# Nanobody variants against the bacterial toxin RelE

The target is RelE, the toxin of a bacterial toxin-antitoxin (addiction) module. Its site centres on a helix with exposed aromatic side chains, bordered by an N-terminal loop, a basic patch and several acidic residues.

Target sequence: MTMLSASPSIKPVVWIGSTKADLRNFPEEVKDSIGFALYVAQQGGKHADAKPLRGFGSAGVLEIVEDHDGDTYRAVYTVRLAGRVYVLHAFQKKSKTGIETPKAEINLIKSRLKRAEEEHAAWLERRKGTKEHG

Starting nanobody: QVQLVESGGGMVQPGGSLRLSCAASGFTFDDFFMSWVRRAPGKGPEWVSTITPSKKKKNYADSVKGRFTISRDNAKNTLYLQMNSLKPEDTALYYCAAKRWSEDPLHWGQGTQVTVSS

Computed backbone of the complex, before any changes:
């Protein structure tokens, strides 16, 4: 039995819907900030500026907010589905007045959270078939 | 060829200090998020700390906040971890890890052993 070349494993990111493409269109400084938060989450940490998203019962859904050149960018993800980081939404809010997420964005997040839960359940079923036993 | 070589580990009494180094080569160090990850005996990997390319942002696991300090010298392509007030629970193999962004492969070294025991 050997621990040779034991590499740290990190949680994979699972991009729900168009989130990967949406985030890639953000300014580079915004992508770096959101990428940092995701990387911390992938390693089992929590970014200091990640806050629970209002309306999701403090359960596991986090938002990172980044202001850049008068615009506000948001990324929404969850770490409550163990072993993976699910990115649920990435969007720009053009106004800094009112900190609330528009209702259309909330509804999309709800829909994608349900989709992430379904994907996670399917992933867990596949893992039962590959469970390690001597 | 990407290389990360950790050093500075050793045996130390509880309450002691160590400074770990990670020498990097084979990539543009300045563009990478750098992390320390540790693996205690019989346990999986535990994230310790991450520092941005710009050095402007640092984050720490709750278990090490206030005791450990991550830093980097981009001119020397070197990552550091200053570990103070060491506890037996800090005993682990410490790895340096590098990643440019979430899509890029994770690069990591062989690790350096830290043993905290009286």
């Amino acid at each position: 039995m050997t621990m040779l070349s034991a590499s740290p494993s990190i949680k994979p990111v699972v991009w729900i819907g168009s989130t990967k493409a949406d985030l890639r269109n953000f300014p580079e400084e915004v992508k770096d900030s959101i990428g940092f938060a995701l990387y911390v989450a992938q390693q089992g940490g929590k970014h200091a500026d990640a806050k629970p998203l209002r309306g999701f019962g403090s359960a596991g859904v986090l938002e990172i907010v980044e202001d850049h050149d008068g615009d506000t960018y948001r990324a929404v993800y969850t770490v409550r589905l163990a072993g993976r980081v699910y990115v649920l939404h990435a969007f720009q809010k053009k106004s800094k007045t009112g900190i609330e997420t528009p209702k259309a964005e909330i509804n999309l997040i709800k829909s994608r959270l349900k989709r992430a839960e379904e994907e996670h359940a399917a992933w867990l079923e596949r893992r039962k078939g590959t469970k390690e036993h001597g | 060829q990407v290389q990360l070589v950790e050093s500075g580990g050793g045996m130390v009494q509880p309450g002691g200090s160590l400074r770990l180094s990670c020498a990097a080569s084979g990539f543009t160090f300045d563009d990478f998020f750098m992390s320390w990850v540790r693996r205690a005996p019989g346990k999986g990997p535990e994230w310790v700390s991450t520092i941005t390319p710009s050095k402007k942002k640092k984050n720490y696991a709750d278990s090490v906040k206030g005791r450990f300090t991550i830093s980097r010298d981009n001119a020397k392509n070197t990552l550091y971890l200053q570990m103070n007030s060491l506890k037996p629970e800090d005993t682990a193999l410490y790895y340096c890890a590098a990643k440019r962004w979430s899509e890029d492969p994770l690069h990591w070294g062989q690790g350096t052993q830290v043993t905290v025991s009286s």

Residues are numbered sequentially along each chain, not by an antibody scheme. Every structure and every effect on binding described here comes from computational prediction, and none is measured. Each round makes one or more swaps in the parent sequence, meaning the best design so far.

Round 1. N59E, S102A and L106I are made together. The binder's Asn59 in CDR2 rests on target Phe36, while in CDR3 Ser102 grazes target Trp15 and Leu106 meets target Ile10. Predicted affinity is about unchanged, and the parent sequence stays. Glu59 still meets Phe36, Ala102 contacts target Trp15 and Leu38 with a backbone hydrogen bond to Gln42, and Ile106 adds target Tyr39. These extra contacts bring no net benefit.

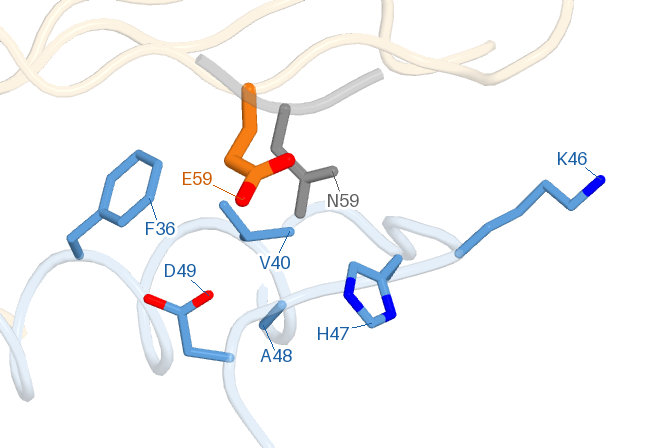
N59E near target Phe36, Val40 and Lys46, with the old side chain gray, the new one orange and target residues blue. Here and below, any dashes link polar atoms that lie close in one sampled model; the text counts only contacts that most of the models share.

Round 2. N59V alone puts a small hydrophobic side chain where the binder's amide touches target Phe36. The variant ranks about level and is not kept. Val59 holds the same contact, while binder Trp101 gains target Arg24 and binder Trp47 loses target Val40. Touching Phe36 from here does not seem to require an amide.

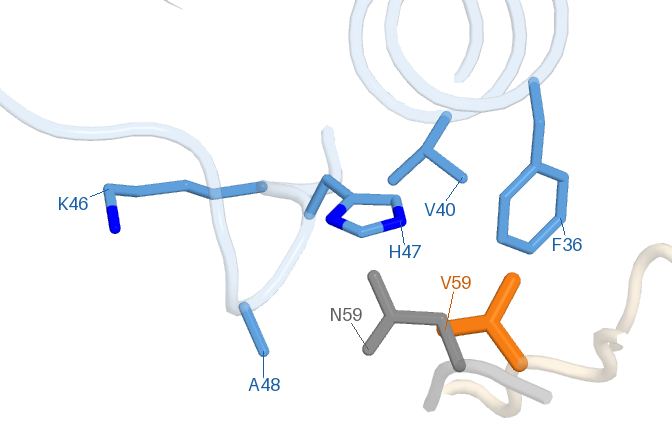
N59V beside target Phe36, Val40 and His47.

Round 3. E103L replaces a CDR3 glutamate that lies against target Lys20 and forms a salt bridge with Arg24. The modelled interaction gets weaker, so the swap is dropped. The variant cannot be placed reliably, but a likely cause is that it removes this parent's only salt bridge to the basic patch.

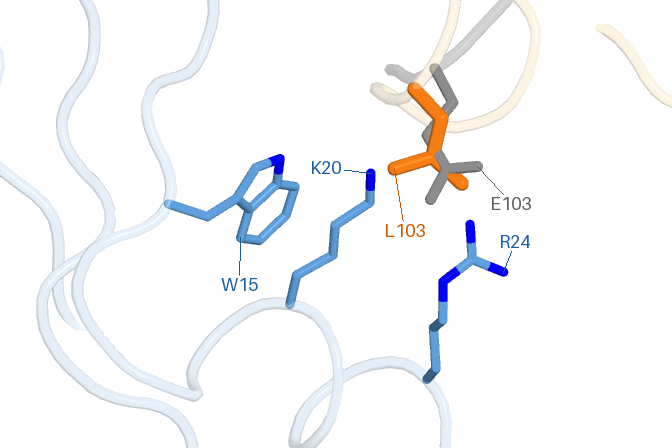
E103L with target Trp15, Lys20 and Arg24.

Round 4. T52V exchanges a hydroxyl for a methyl at a CDR2 position with no consistent target contact. Predicted binding holds steady, and the parent sequence is retained. Val52 reaches target Asp32 and Phe36, but a nonpolar group beside a carboxylate may offer little.

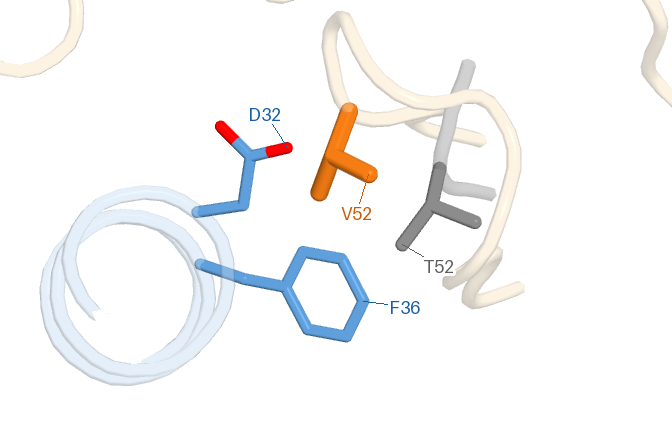
T52V next to target Asp32 and Phe36.

Round 5. A98F puts a large ring at the base of CDR3, where alanine only brushes target Tyr39. The swap is predicted to weaken binding and is discarded. No dependable binding geometry emerges. Phenylalanine may crowd Tyr39 or disturb the binder's own loop.

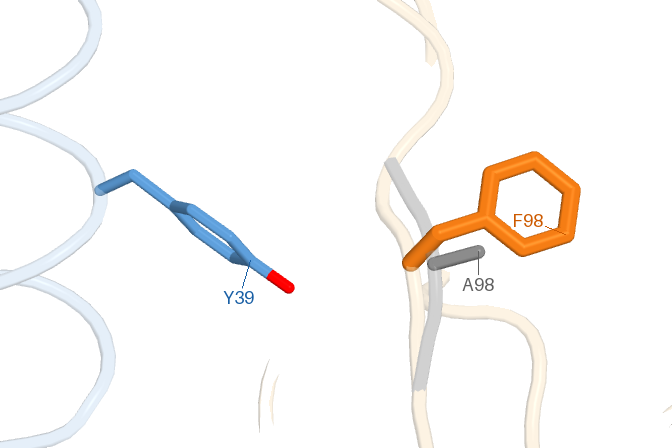
A98F near target Tyr39, with the variant laid onto the earlier design's pose.

Round 6. F33Y and T52E are paired. The binder's Phe33 in CDR1 sits against target Asp32, Phe36 and Tyr39, whereas its Thr52 has no stable partner. The pair ranks worse and is set aside. Its placement is uncertain. Glu52 could be repelled by Asp32, or the added hydroxyl on Tyr33 could fit poorly, and the two effects cannot be separated.

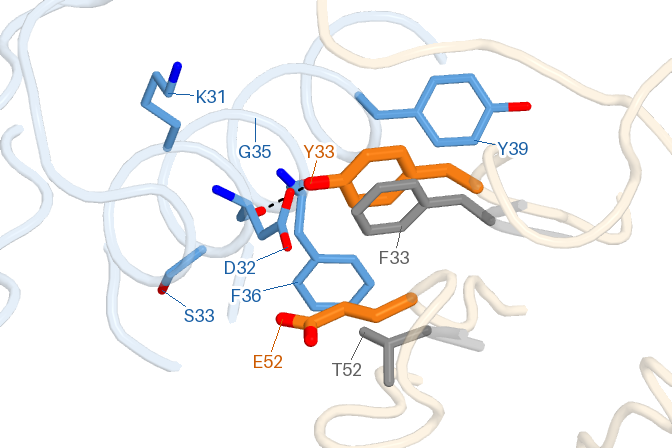
F33Y and T52E among target Asp32, Phe36 and Tyr39.

Round 7. S35E, K99E and L106D introduce three carboxylates. In the parent sequence, Ser35 hydrogen-bonds to target Tyr39, Lys99 lies against that same residue, and Leu106 touches target Ile10. Predicted affinity decreases, and none of the swaps is kept. The complex is not modelled with confidence. Burying charge against this largely hydrophobic surface is probably costly, though no single swap can be blamed.

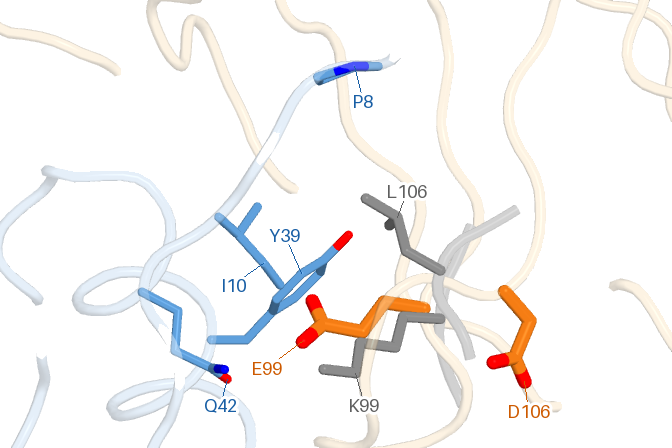
K99E and L106D near target Pro8, Ile10 and Tyr39, with the variant laid onto the earlier design's pose.

Round 8. E103D shortens by one methylene the binder side chain that touches target Lys20 and pairs with Arg24. The modelled interaction gets much stronger, and this variant becomes the parent sequence. Asp103 forms a salt bridge with Lys20 and a hydrogen bond to target Trp15. Elsewhere, binder Trp47 trades target Val40 for Ile10 and Tyr39, and binder Lys56 pairs with target Glu29. The shorter acid may let the whole nanobody settle more favorably.

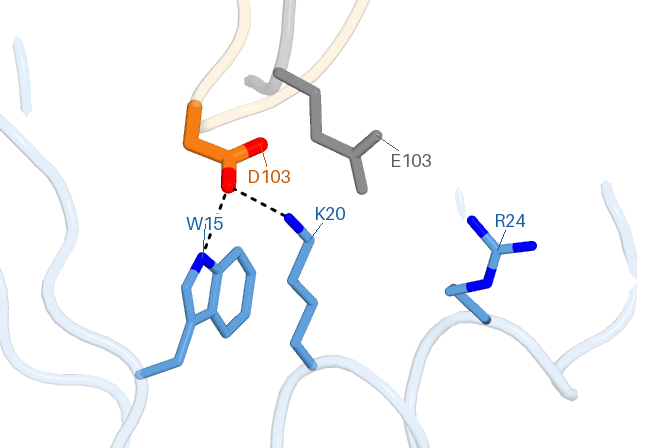
E103D with target Trp15, Lys20 and Arg24.

Round 9. K57G comes with L106I. The binder's Lys57 in CDR2 hydrogen-bonds to target Ser33, leans on Phe36 and forms salt bridges with Asp49 and Glu66, while its Leu106 covers target Pro8 and Ile10. Predicted affinity decreases sharply, and the parent sequence stands. There is no trustworthy pose to inspect. Glycine removes all of those side-chain contacts and loosens the loop, making it the likelier cause, especially as L106I is tolerated within the round 1 combination.

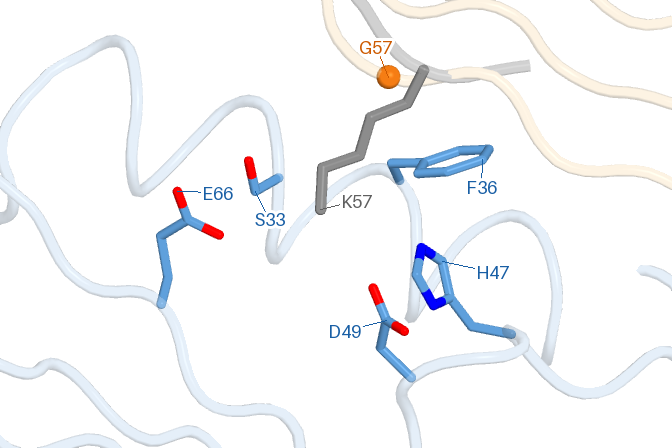
K57G facing target Ser33, Phe36, Asp49 and Glu66.

Round 10. T52L and N59Y enlarge two CDR2 residues that both now touch target Phe36. The combination is predicted to diminish binding and is not carried forward. Both new residues still meet Phe36, and Leu52 adds target Asp32. However, binder Ser35 loses its hydrogen bond to target Tyr39, and framework Val37 and Arg39 lose target Pro8 and Ala6, respectively. Extra bulk in CDR2 may tilt the framework away from the target's N-terminal loop.

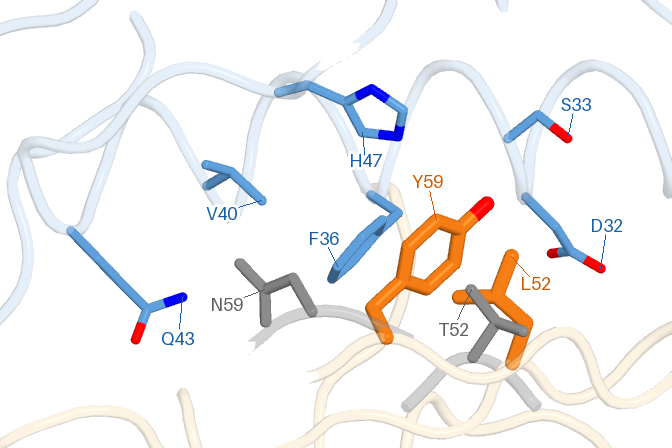
T52L and N59Y around target Asp32, Phe36 and Val40.

Round 11. K57Y and S102D alter two loops. The binder's Lys57 engages target Ser33, Phe36, Asp49 and Glu66, and its Ser102 touches target Val13 and Trp15, with a backbone hydrogen bond to Gln42. Predicted affinity increases, and both swaps enter the parent sequence. Tyr57 lies against Ser33 and Phe36 and hydrogen-bonds to Glu66, while Asp102 meets target Lys20 and pairs with Arg24. Binder Thr52 and Ser54 also gain hydrogen bonds to target Asp32. Tyrosine plausibly preserves lysine's mix of packing and polar bonding, and aspartate suits the basic patch, so either could drive the gain.

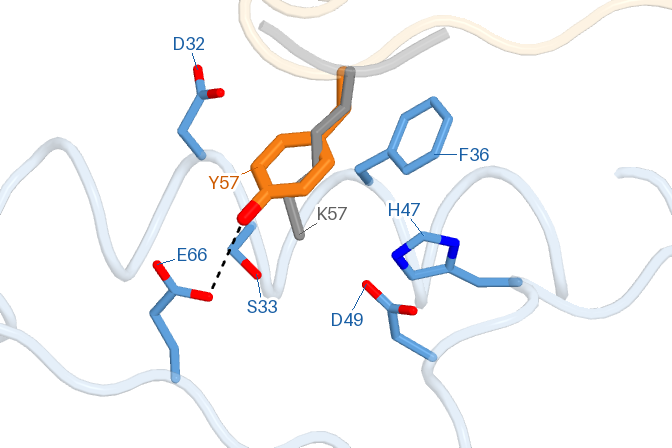
K57Y facing target Ser33, Phe36 and Glu66.

Round 12. D30S, F33N and T52S are combined. The binder's Asp30 has no regular target contact, its Phe33 spans target Asp32, Gly35, Phe36 and Tyr39, and its Thr52 touches Phe36 and hydrogen-bonds to Asp32. The variant ranks better and becomes the parent sequence. Ser30 stays off the target, Asn33 touches only Tyr39, and Ser52 keeps the hydrogen bond and the Phe36 contact. Binder Ser35 gains packing on Tyr39 and a hydrogen bond to target Gln43, and binder Tyr57 reaches Asp32. Meanwhile, binder Lys99, Trp101 and Asp102 lose their links to target Gln42, Lys31 and Arg24, respectively. Smaller side chains may seat the helix better, but no swap is isolated.

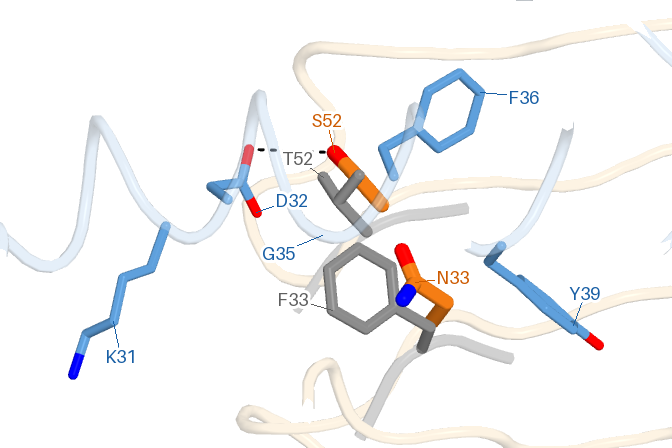
F33N and T52S along target Asp32, Gly35, Phe36 and Tyr39.

Round 13. S52W places an indole where the binder's serine hydrogen-bonds to target Asp32 and touches Phe36. The modelled interaction gets far weaker, and serine stays. No reliable arrangement is found. Tryptophan is probably too large for the space against the helix, and it also removes the bonding hydroxyl.

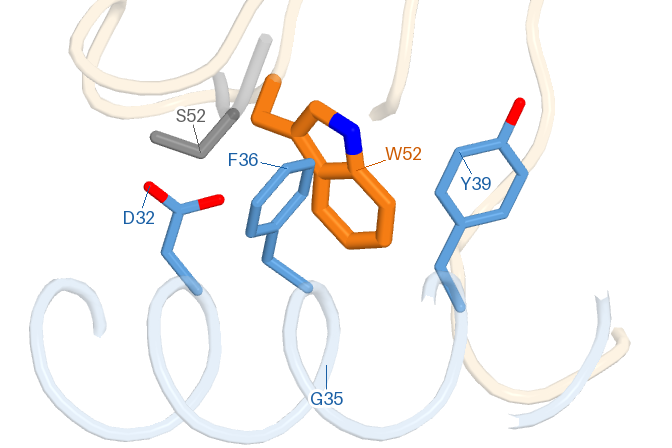
S52W beside target Asp32, Gly35 and Phe36.

Round 14. N59L and D103Y replace the binder's asparagine on target Phe36 and its aspartate bonded to target Trp15 and Lys20. Predicted affinity is about the same, leaving the parent sequence in place. Leu59 shifts to target Val40, Tyr103 finds no lasting contact, and binder Lys56 loses target Glu29. Binder Trp101 trades Lys20 for target Lys31 and Gly35, while binder Asp102 gains a backbone hydrogen bond to Lys20. This neighboring acid, absent in round 3, may cushion the loss of Asp103.

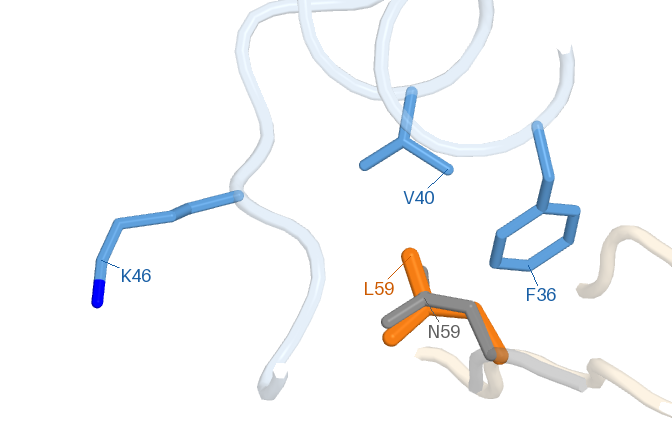
N59L near target Phe36, Val40 and Lys46.

Round 15. N33L makes a CDR1 residue touching only target Tyr39 hydrophobic. The variant ranks roughly even and is not adopted. Leu33 adds target Gly35 and Phe36, and binder Trp101 and Asp102 rearrange as in round 14, but binder Asp103 loses its bonds to target Trp15 and Lys20. Added packing and lost polar contacts may cancel.

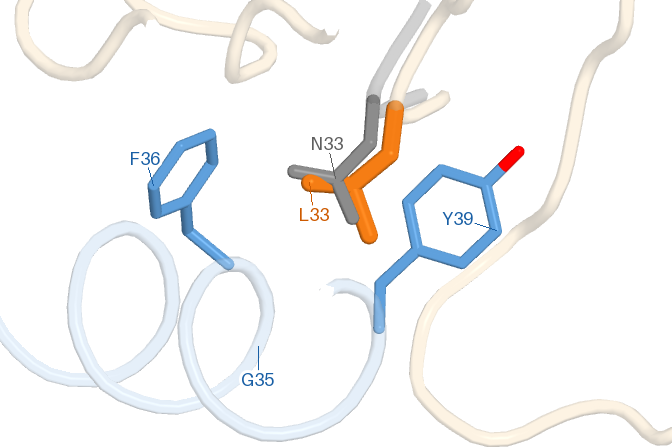
N33L against target Gly35, Phe36 and Tyr39.

Round 16. T50L accompanies L106T. The binder's Thr50 in CDR2 touches target Phe36 and Tyr39 and hydrogen-bonds to Gln43, while its Leu106 covers target Pro8, Ile10 and Tyr39. The pair is predicted to weaken binding and is dropped. Leu50 adds target Val40 but cannot bond to Gln43, and Thr106 only skims Ile10. Binder Ser35, Trp47 and Lys56 lose links to target Gln43, Tyr39 and Glu29, respectively, although binder Trp101 and Asp102 gain contacts. Lost hydrogen bonding, reduced hydrophobic cover or both could explain the result.

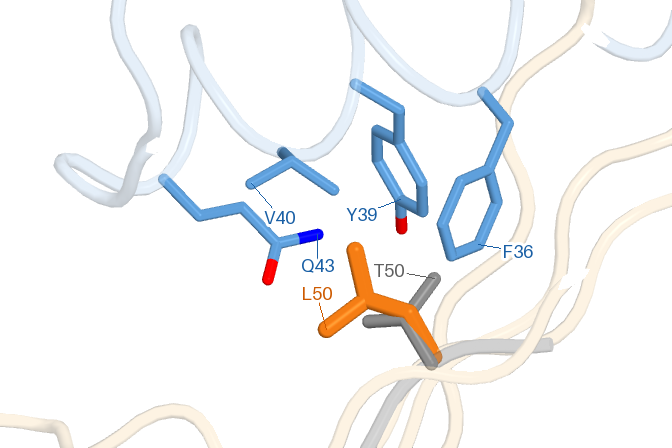
T50L among target Phe36, Tyr39, Val40 and Gln43.

The best design is the round 12 variant, which carries D30S, F33N, T52S, K57Y, S102D and E103D. It ranks far better than the start, and its interface is predicted with confidence.

Final sequence: QVQLVESGGGMVQPGGSLRLSCAASGFTFSDFNMSWVRRAPGKGPEWVSTISPSKKYKNYADSVKGRFTISRDNAKNTLYLQMNSLKPEDTALYYCAAKRWDDDPLHWGQGTQVTVSS

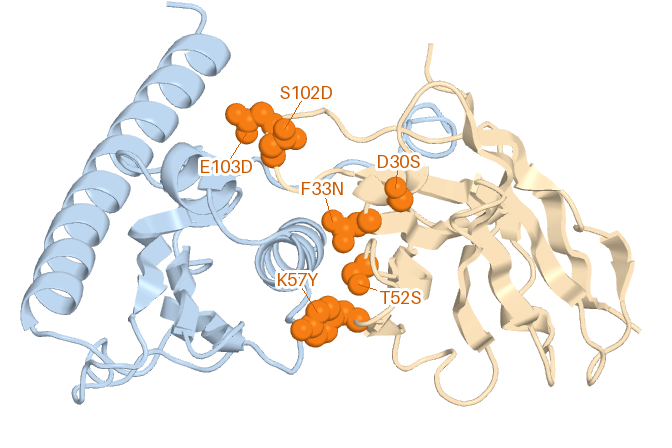
The whole final complex, with the target pale blue, the binder pale orange and side chains that differ from the start as orange spheres.

Against RelE, the predictions favor a binder that surrounds target Phe36 and Tyr39 with compact side chains. Binder Ser35 and Thr50 offer hydroxyls to target Gln43, and binder Ser52 and Ser54 bond to target Asp32. Binder position 57 appears to need a long side chain that both packs and reaches target Glu66, as tyrosine or lysine does. Position 33 accepts asparagine or leucine, and position 59 tolerates several medium-sized residues.

At the edges, the favored designs cover target Pro8 and Ile10 with the binder's hydrophobic Trp47, Leu106 and Trp108, and bring its Trp101 and an acidic CDR3 to target Trp15, Lys20 and Arg24. Aspartate in place of glutamate at 103 gives the clearest predicted gain from a single swap, though it seems less essential in the later parent carrying Asp102. The predictions argue against large aromatics at binder positions 52 and 98, and against leaving the basic patch without an acidic partner. On the less direct evidence of combined swaps, they also disfavor glycine at 57, acids across 35, 99 and 106, and exchanging the polar residue at 50 with the hydrophobic one at 106.